# Side-chain swaps in a nanobody against a bacterial cytidyltransferase-like protein

The starting design is a nanobody modelled against a bacterial cytidyltransferase-like protein. None of these binders has been made or assayed, so every structure and binding effect is computed.

Target sequence: MIVYTGGTFDLFHVGHVELLKKCKELGEVVVSVNTDEFVLQYKGLKPNVCLEHRIEVLLACRYVDKVIVNEGGKDSKPAILCVKPDIIVVGDDWAPPKNYLKQLSVTQQWLDEHNIKLMFVPYCKKTSSSKIRASCEK

Starting design: QVKLEESGGGLVQAGGSLRLSCAASGSIDDIMVMGWFRQAPGKEREFVADITTFNGKTYYADSVKGRFTIYRDNYKNTVYLQMNSLKPEDTAVYYCNAKSWYYPVSYWGQGTQVTVSS

A model of the two together, with the target as the first chain:
Amino acid sequence: MIVYTGGTFDLFHVGHVELLKKCKELGEVVVSVNTDEFVLQYKGLKPNVCLEHRIEVLLACRYVDKVIVNEGGKDSKPAILCVKPDIIVVGDDWAPPKNYLKQLSVTQQWLDEHNIKLMFVPYCKKTSSSKIRASCEK
Amino acid sequence: QVKLEESGGGLVQAGGSLRLSCAASGSIDDIMVMGWFRQAPGKEREFVADITTFNGKTYYADSVKGRFTIYRDNYKNTVYLQMNSLKPEDTAVYYCNAKSWYYPVSYWGQGTQVTVSS
Repeated sequence: MIVYTGGTFDLFHVGHVELLKKCKELGEVVVSVNTDEFVLQYKGLKPNVCLEHRIEVLLACRYVDKVIVNEGGKDSKPAILCVKPDIIVVGDDWAPPKNYLKQLSVTQQWLDEHNIKLMFVPYCKKTSSSKIRASCEK
Repeated sequence: QVKLEESGGGLVQAGGSLRLSCAASGSIDDIMVMGWFRQAPGKEREFVADITTFNGKTYYADSVKGRFTIYRDNYKNTVYLQMNSLKPEDTAVYYCNAKSWYYPVSYWGQGTQVTVSS
């Protein structure tokens, strides 16, 4: 069972660990990591931790088996097709009313055609990169 | 670095079969996916098939589904393309392609000619 989860994973924290632990309960975990350039374009700010260091931190996490860089930006299909996962996992902060399919640039039909299941898992809301940065500024 | 060596091309009559091989050497642990592209004279290079090193899953271009089968050997450093029911339209140079983990750098073989006569 190959599990795919995508994100920036900036300022790696326990919320990330909880998500990845749930992914690991399902199988082997491949993390797709957003580039600094995509995050800048999408959010208007670069990540606090550069891509190379975010990759190193992720590979040190016991719940991560492999990492791929998401070079498709807003279009997740190239990374997904390279990995060919059985399941894509997202945090429940992307559940309705947010449309995570649009965020990945895929449709339910496309997922079904590729035999890919989508799973939502509880995401820790106690911590975020924004909260960590705000507390460091004090 | 990854080096790719193709073999198995040649001339075959329509309806016939060929098997292409691509052997990878060098930093093979870095390879995420291996596959085949083809380019006919005067046409753009097109995807044919690929297979993941991680879980052995395959994808095929619509034009070859049901006729071509991609697979890996037991050591996962050689990829084969079994081409059955060949048509003149399959005539092309076939290129082995590999993409790496982390930054998906593409590696290309030199190509092997497949010619299908009517």

Numbering is sequential along each chain and follows no antibody scheme. In the binder's CDR2, Asp50 and Lys57 form salt bridges with target Lys84 and Asp86, while Phe54 rests on the target's strands. Binder Met32, in CDR1, touches target Ile68 and Cys82. In CDR3, Trp101 covers target Val30 and Lys66, and Tyr102 pairs its backbone with target Val67 and Val69. Each variant is made from, and compared with, the best design so far, called the parent sequence.

## p.Asn55His and p.Ser100Met

Set against the parent sequence, p.Asn55His with p.Ser100Met has the advantage in predicted binding. Binder His55 keeps the asparagine's contact with target Ile2 and its hydrogen bond to the Lys84 backbone, adding packing on Lys84 and a bond to the Val83 backbone. Binder position 100 has no lasting contact either way, and Tyr102 loses its bond to target Val69. Histidine, a ring that can also hydrogen-bond, is the likelier contributor, although the swaps are not separated. Both are carried forward.

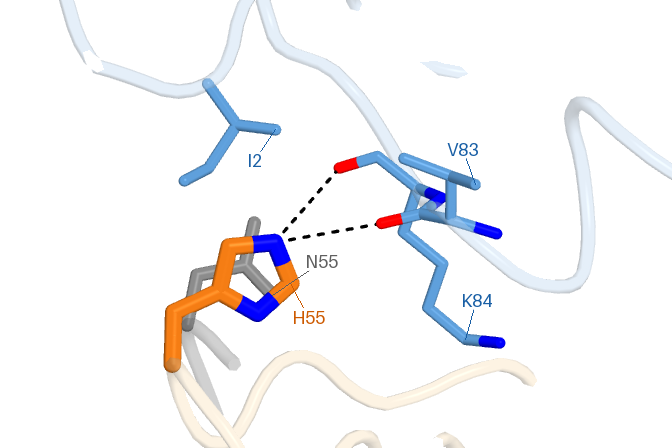
The p.Asn55His swap beside target Ile2, Val83 and Lys84, with the old side chain gray, the new one orange and target residues blue. Dashes in these pictures mark polar contacts in a single prediction; the text follows the consensus of the predictions, so the two can differ.

## p.Asp50Leu

Once p.Asp50Leu is made, the predicted interaction is severely undermined. The binder's aspartate pairs with target Lys84, whereas the leucine variant has no reliable placement on the target. Leucine cannot balance the lysine's charge, which suggests that this salt bridge anchors the complex. Asp50 stays.

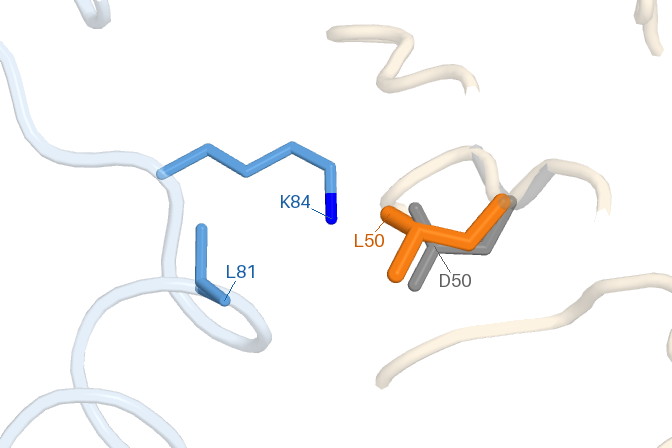
The p.Asp50Leu variant laid onto the earlier design's pose, near target Leu81 and Lys84.

## p.Thr52Asn

With p.Thr52Asn, the binder is expected to grip more tightly than the parent sequence does. Threonine leans on target Lys84; asparagine instead hydrogen-bonds to the Cys82 backbone, which its longer amide side chain plausibly reaches more easily. Binder Val33 gains contact with target Cys82, and Phe54 shifts from target Val83 to Glu28 and Lys66, although binder His55 loses its bond to the Lys84 backbone. Asn52 is retained.

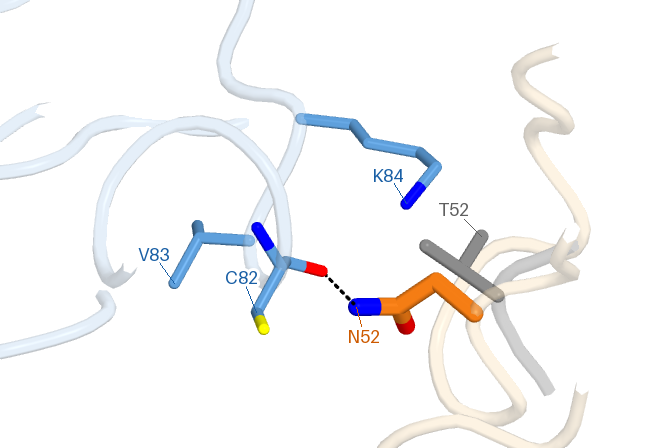
The p.Thr52Asn swap with target Cys82, Val83 and Lys84.

## p.Tyr59Gln

The p.Tyr59Gln variant does essentially nothing to predicted binding. The binder trades tyrosine's contact with target His114 for glutamine's with Lys84, so the aromatic ring appears dispensable. The parent sequence stands.

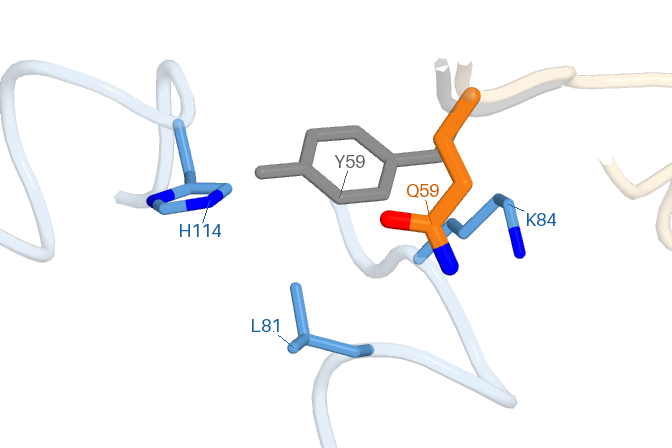
The p.Tyr59Gln swap with target Leu81, Lys84 and His114.

## p.Tyr59Leu

Between p.Tyr59Leu and the parent sequence, the computed advantage goes to the variant. The binder's side chain again leaves target His114, this time settling against helical Leu81. That hydrophobic pairing may be what glutamine fails to supply. Leucine joins the parent sequence.

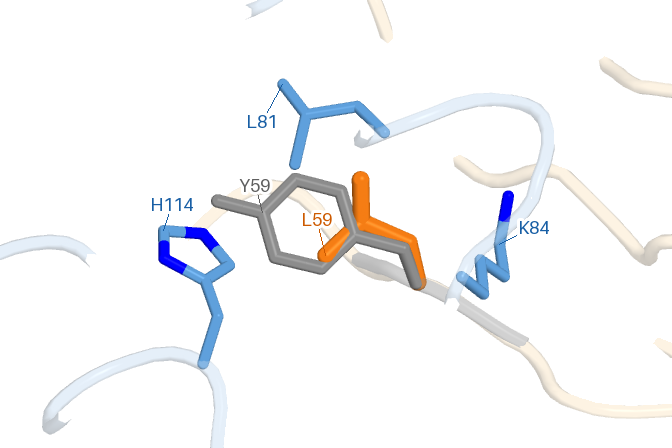
The p.Tyr59Leu swap with target Leu81, Lys84 and His114.

## p.Met32Ala, p.His55Asn and p.Leu59Tyr

Together, p.Met32Ala, p.His55Asn and p.Leu59Tyr greatly weaken the modelled interaction. In the parent sequence, binder Met32 touches target Ile68 and Cys82, His55 engages target Ile2, Val83 and Lys84, and binder Leu59 meets target Leu81. The variant has no dependable pose. It shortens one side chain and reverses two earlier swaps, so blame cannot be apportioned, and it is discarded.

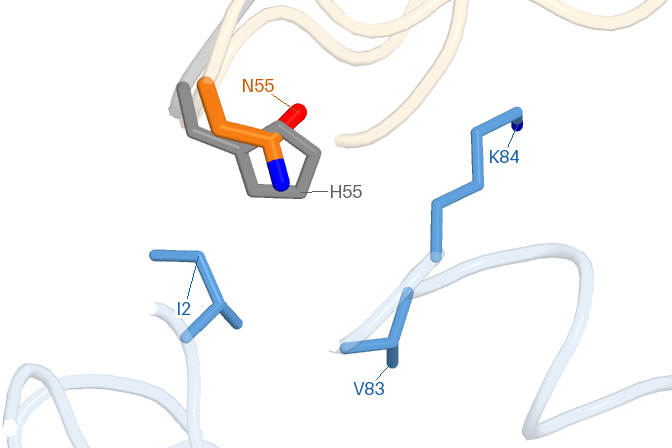
The p.His55Asn swap with target Ile2, Val83 and Lys84.

## p.Val33Thr

After p.Val33Thr, the binder is predicted to hold about as tightly as before. Both side chains at this CDR1 position rest on target Cys82, and their similar branched shapes probably make the added hydroxyl unimportant. The swap is not adopted here.

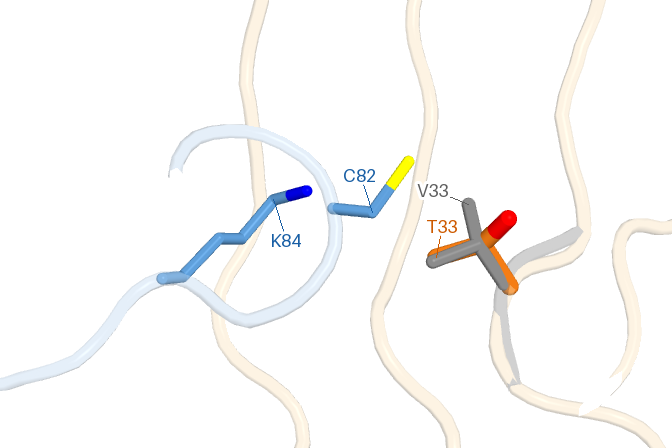
The p.Val33Thr swap with target Cys82 and Lys84.

## p.Val33Ile, p.Lys57Tyr and p.Leu59Glu

The combination of p.Val33Ile, p.Lys57Tyr and p.Leu59Glu sharply reduces predicted binding. The original side chains contact target Cys82, the Lys84 and Asp86 pair, and Leu81, respectively; their replacements yield no trustworthy complex. Removing the charge opposite target Asp86 and introducing one beside Leu81 could each be costly. None is kept.

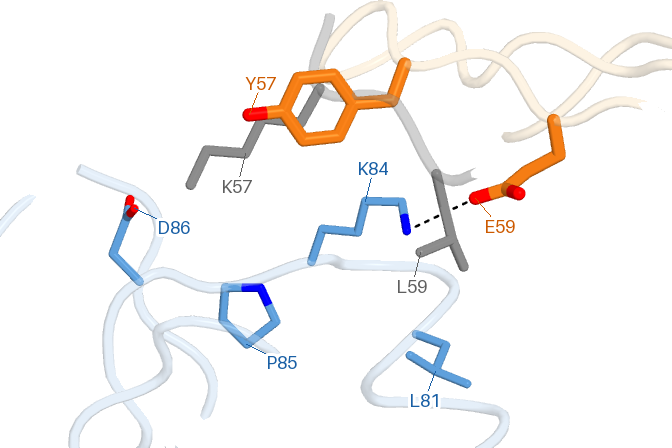
The p.Lys57Tyr and p.Leu59Glu swaps with target Leu81, Lys84, Pro85 and Asp86.

## p.Lys57Leu

Comparing p.Lys57Leu with the parent sequence gives the parent a large predicted advantage. Binder Lys57 lies along target Lys84, hydrogen-bonds to its backbone and forms a salt bridge with Asp86. Leucine could offer only packing, and no convincing pose emerges. The charged tip therefore seems necessary, and lysine remains.

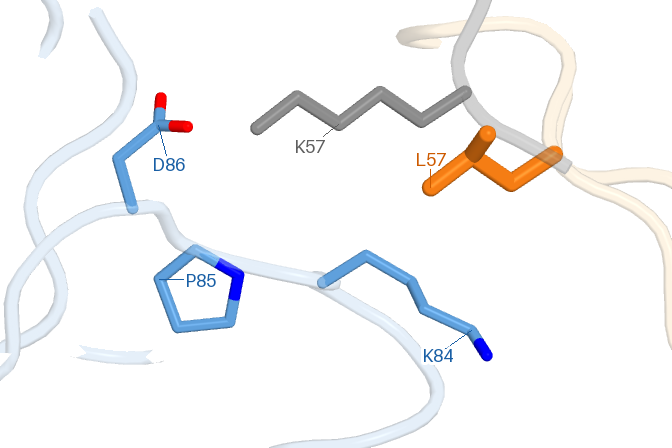
The p.Lys57Leu swap with target Lys84, Pro85 and Asp86.

## p.Gly56Asp

With p.Gly56Asp, the modelled interaction is preserved at about the parent's level. Neither residue at this CDR2 position contacts the target consistently, which probably explains the tolerance. Binder Phe54 picks up target Val30 without evident benefit, and glycine stays.

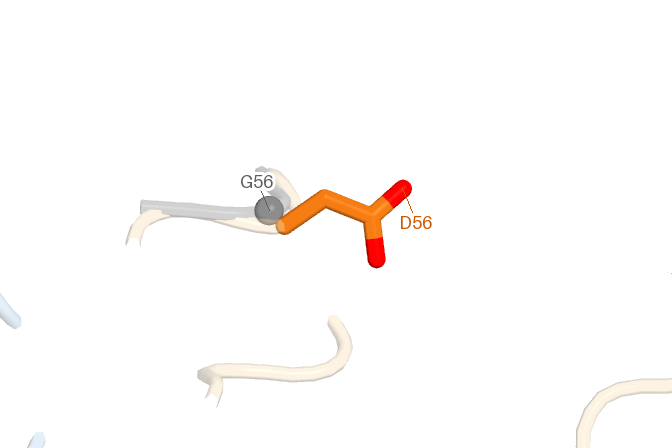
The p.Gly56Asp swap, with no target residue close enough to be drawn.

## p.Asp50Ser, p.Leu59Val and p.Pro104Ser

Once p.Asp50Ser, p.Leu59Val and p.Pro104Ser are made, the expected grip is far looser. The swaps alter the binder's partners for target Lys84, for Leu81, and for Val69 and Glu71, and the variant cannot be placed with confidence. Losing the salt bridge might suffice, as p.Asp50Leu suggests, but the other swaps may contribute. All are dropped.

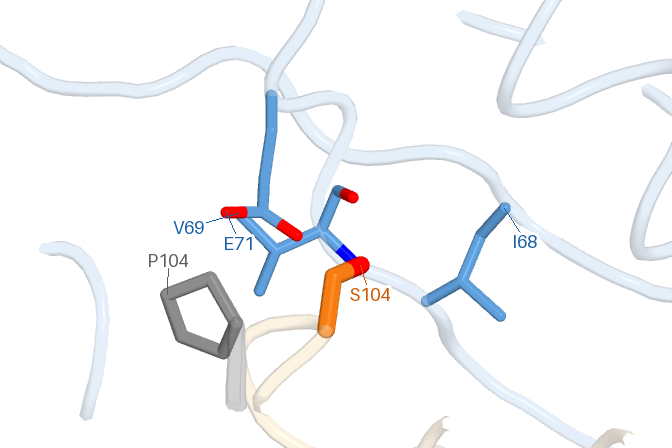
The p.Pro104Ser swap near target Ile68, Val69 and Glu71, with the variant laid onto the earlier design's pose.

## p.Met32Ser, p.Phe54Tyr and p.Tyr102His

The variant carrying p.Met32Ser, p.Phe54Tyr and p.Tyr102His reduces computed binding. Binder Ser32 loses target Ile68 and only grazes Cys82, which binder Lys99 no longer touches. Binder Tyr54 keeps the phenylalanine's packing and adds a hydrogen bond to target Glu28. Binder His102 retains target Leu59 and Val67, including the backbone bond, but loses Ile55. Lost packing may outweigh the new bond, though no swap is isolated. The parent sequence is unchanged.

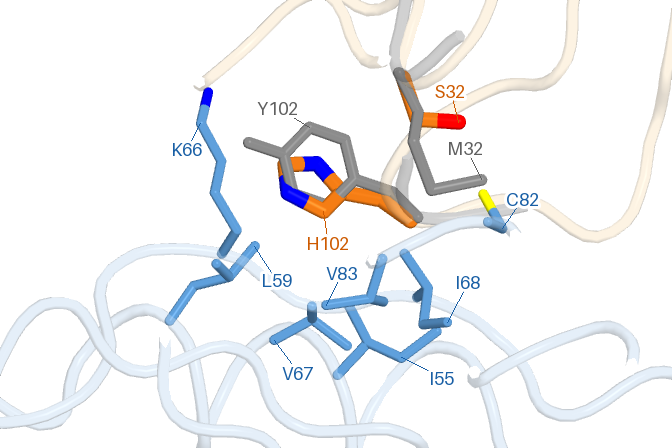
The p.Tyr102His and p.Met32Ser swaps with target Ile55, Leu59, Val67, Ile68 and Cys82.

## p.Phe54Gln and p.Val105Ile

In predicted binding, p.Phe54Gln with p.Val105Ile ties with the parent sequence. Binder Gln54 keeps target Ile2 and exchanges the ring's packing on Glu28 and Lys66 for a hydrogen bond to Glu28. Binder Ile105 just brushes target Glu71, where valine has no stable contact. Polar bonding may compensate for lost packing at this partly charged site. Neither swap is kept.

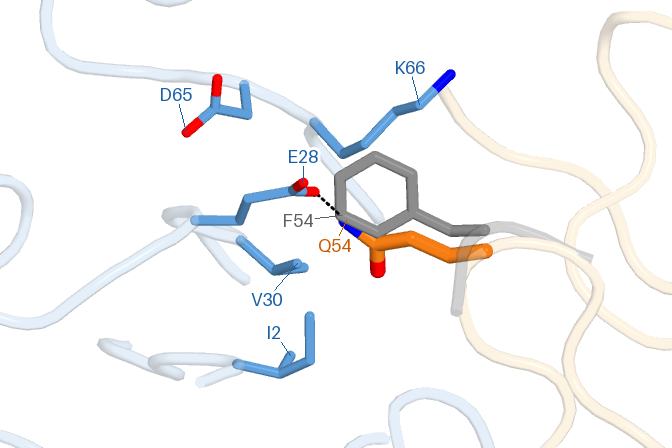
The p.Phe54Gln swap with target Ile2, Glu28, Val30 and Lys66.

## p.Met32Ala, p.Val33Thr and p.Tyr103Arg

Once p.Met32Ala, p.Val33Thr and p.Tyr103Arg are made, the predicted interaction is strengthened. Binder Ala32 gives up target Ile68 and scarcely reaches Cys82, Thr33 stays on that cysteine, and Arg103 skims target Val69 as tyrosine does. Elsewhere, binder Phe54 moves from target Ile2 to Val30, binder Leu59 adds target Lys84, and binder Tyr102 hydrogen-bonds to target Lys66.

The edited residues' own contacts do not explain the gain, which may reflect a resettling of the loops. Since p.Val33Thr alone is neutral, the other swaps or the combination probably matter. Alanine at binder position 32 is evidently tolerable here, despite its presence in an earlier, much weaker variant. All three swaps are carried forward.

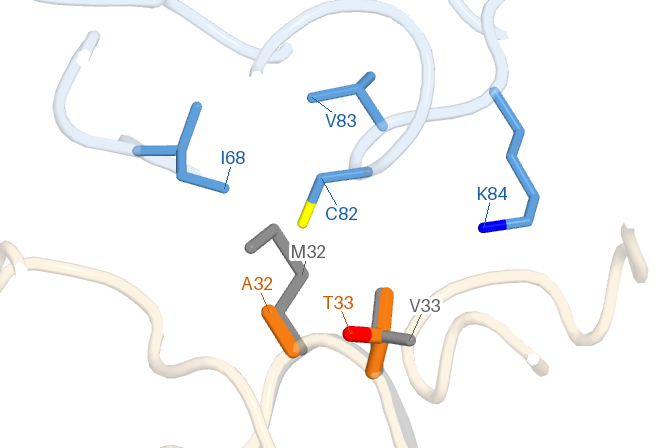
The p.Met32Ala and p.Val33Thr swaps with target Ile68, Cys82, Val83 and Lys84.

## p.Asp50Gly and p.Pro104Leu

With p.Asp50Gly and p.Pro104Leu, the binder is predicted to grip much more loosely. Glycine removes the partner of target Lys84, leucine replaces the proline resting on target Val69 and Glu71, and no reliable pose remains. Every variant lacking binder Asp50 behaves this way, so the proline's own importance is unresolved. Both original residues stay.

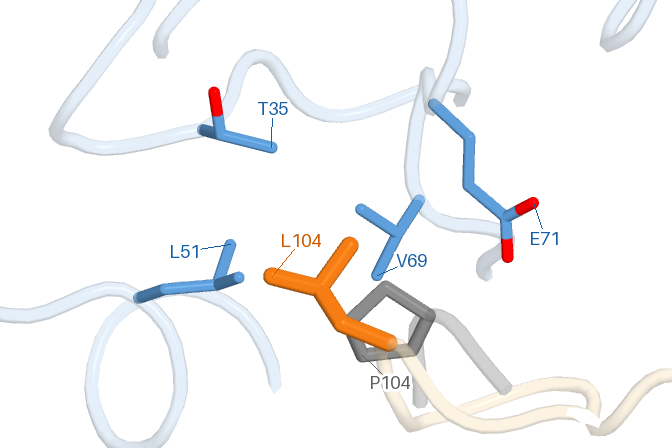
The p.Pro104Leu swap with target Thr35, Leu51, Val69 and Glu71.

## p.Thr33Asn, p.Leu59Tyr and p.Arg103Tyr

Introducing p.Thr33Asn, p.Leu59Tyr and p.Arg103Tyr lowers predicted binding. Binder Asn33 keeps target Cys82 and adds a bond to its backbone, while position 103 still only skims target Val69. Binder Tyr59 leaves target Leu81 and Lys84 for His114. Binder Asn52 and His55 gain bonds to the target backbone, but Lys57 loses one and Tyr102 loses target Ile55. The decline fits the earlier preference for leucine at binder position 59, without proving it responsible. The variant is set aside.

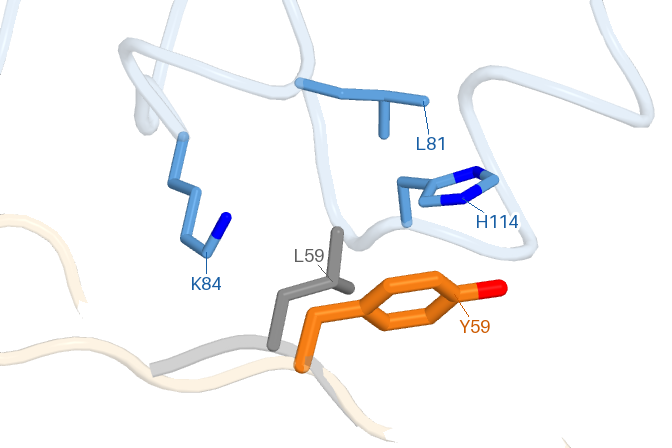
The p.Leu59Tyr swap with target Leu81, Lys84 and His114.

## p.His55Tyr

Against p.His55Tyr, the parent sequence holds the computed advantage. Tyrosine keeps target Ile2 and reaches Glu28, but forfeits histidine's packing on Lys84 and its bond to the Val83 backbone. Binder Thr33 and Asn52 rearrange their contacts around target Cys82, and binder Leu59 loses target Lys84. The larger ring seems unable to reproduce histidine's bonding geometry, so His55 remains.

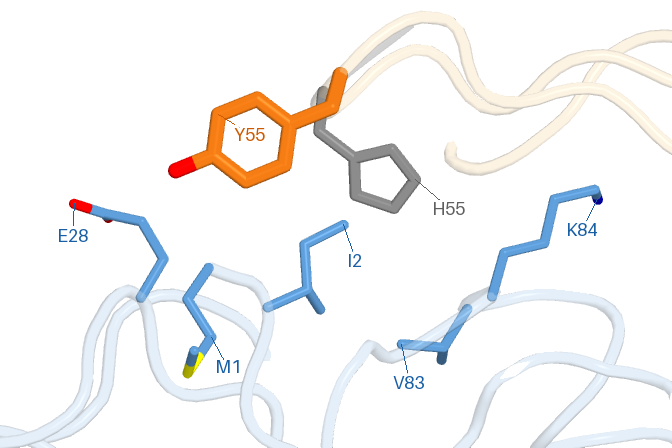
The p.His55Tyr swap with target Ile2, Glu28, Val83 and Lys84.

## p.Ala32Trp

Once p.Ala32Trp is made, the modelled interaction is badly undermined. Binder Ala32 has only marginal contact with target Cys82, yet enlarging it to tryptophan leaves no credible complex. The space presumably admits a flexible methionine but not a broad, rigid ring system. Alanine is retained.

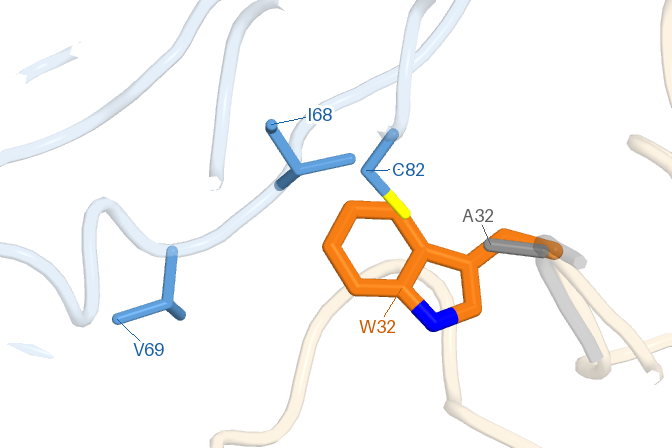
The p.Ala32Trp swap with target Ile68, Val69 and Cys82.

## The resulting design and what the target favors

The best design overall carries p.Met32Ala, p.Val33Thr, p.Thr52Asn, p.Asn55His, p.Tyr59Leu, p.Ser100Met and p.Tyr103Arg. It is predicted to bind far better than the starting design, with a confidently modelled interface.

Final design: QVKLEESGGGLVQAGGSLRLSCAASGSIDDIATMGWFRQAPGKEREFVADINTFHGKTLYADSVKGRFTIYRDNYKNTVYLQMNSLKPEDTAVYYCNAKMWYRPVSYWGQGTQVTVSS

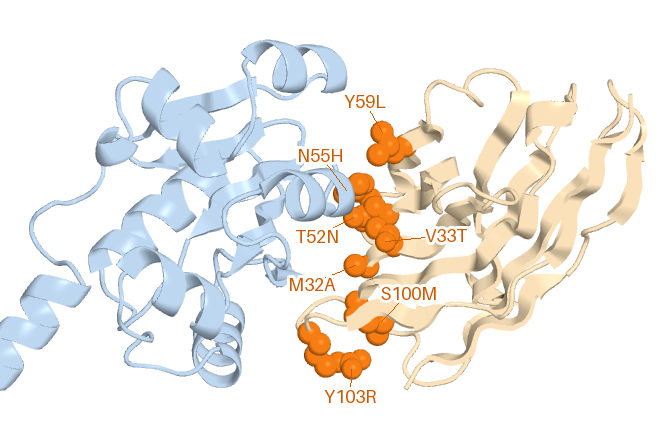
The whole final complex, with the target pale blue, the binder pale orange and the side chains that differ from the start as orange spheres.

The predictions favor, above all, a CDR2 that matches the charges of the target's loop: binder Asp50 opposite Lys84, and binder Lys57 opposite Asp86. Around these, they favor compact hydrogen-bond donors, Asn52 and His55, for the backbone of target Cys82 and Val83, and leucine at binder position 59 against target Leu81. Valine or threonine at binder position 33 suits target Cys82, while position 54 appears to accept phenylalanine or glutamine.

In CDR3, binder Trp101, Tyr102 and Pro104 cover the target strand from Lys66 to Val69, with Tyr102 also reaching the helical Ile55 and Leu59 of the target. Their aromatic and nonpolar surfaces seem worth preserving, although none is varied alone. The predictions argue against removing either salt bridge, placing tyrosine at binder position 55, or filling position 32 with a side chain as bulky as tryptophan.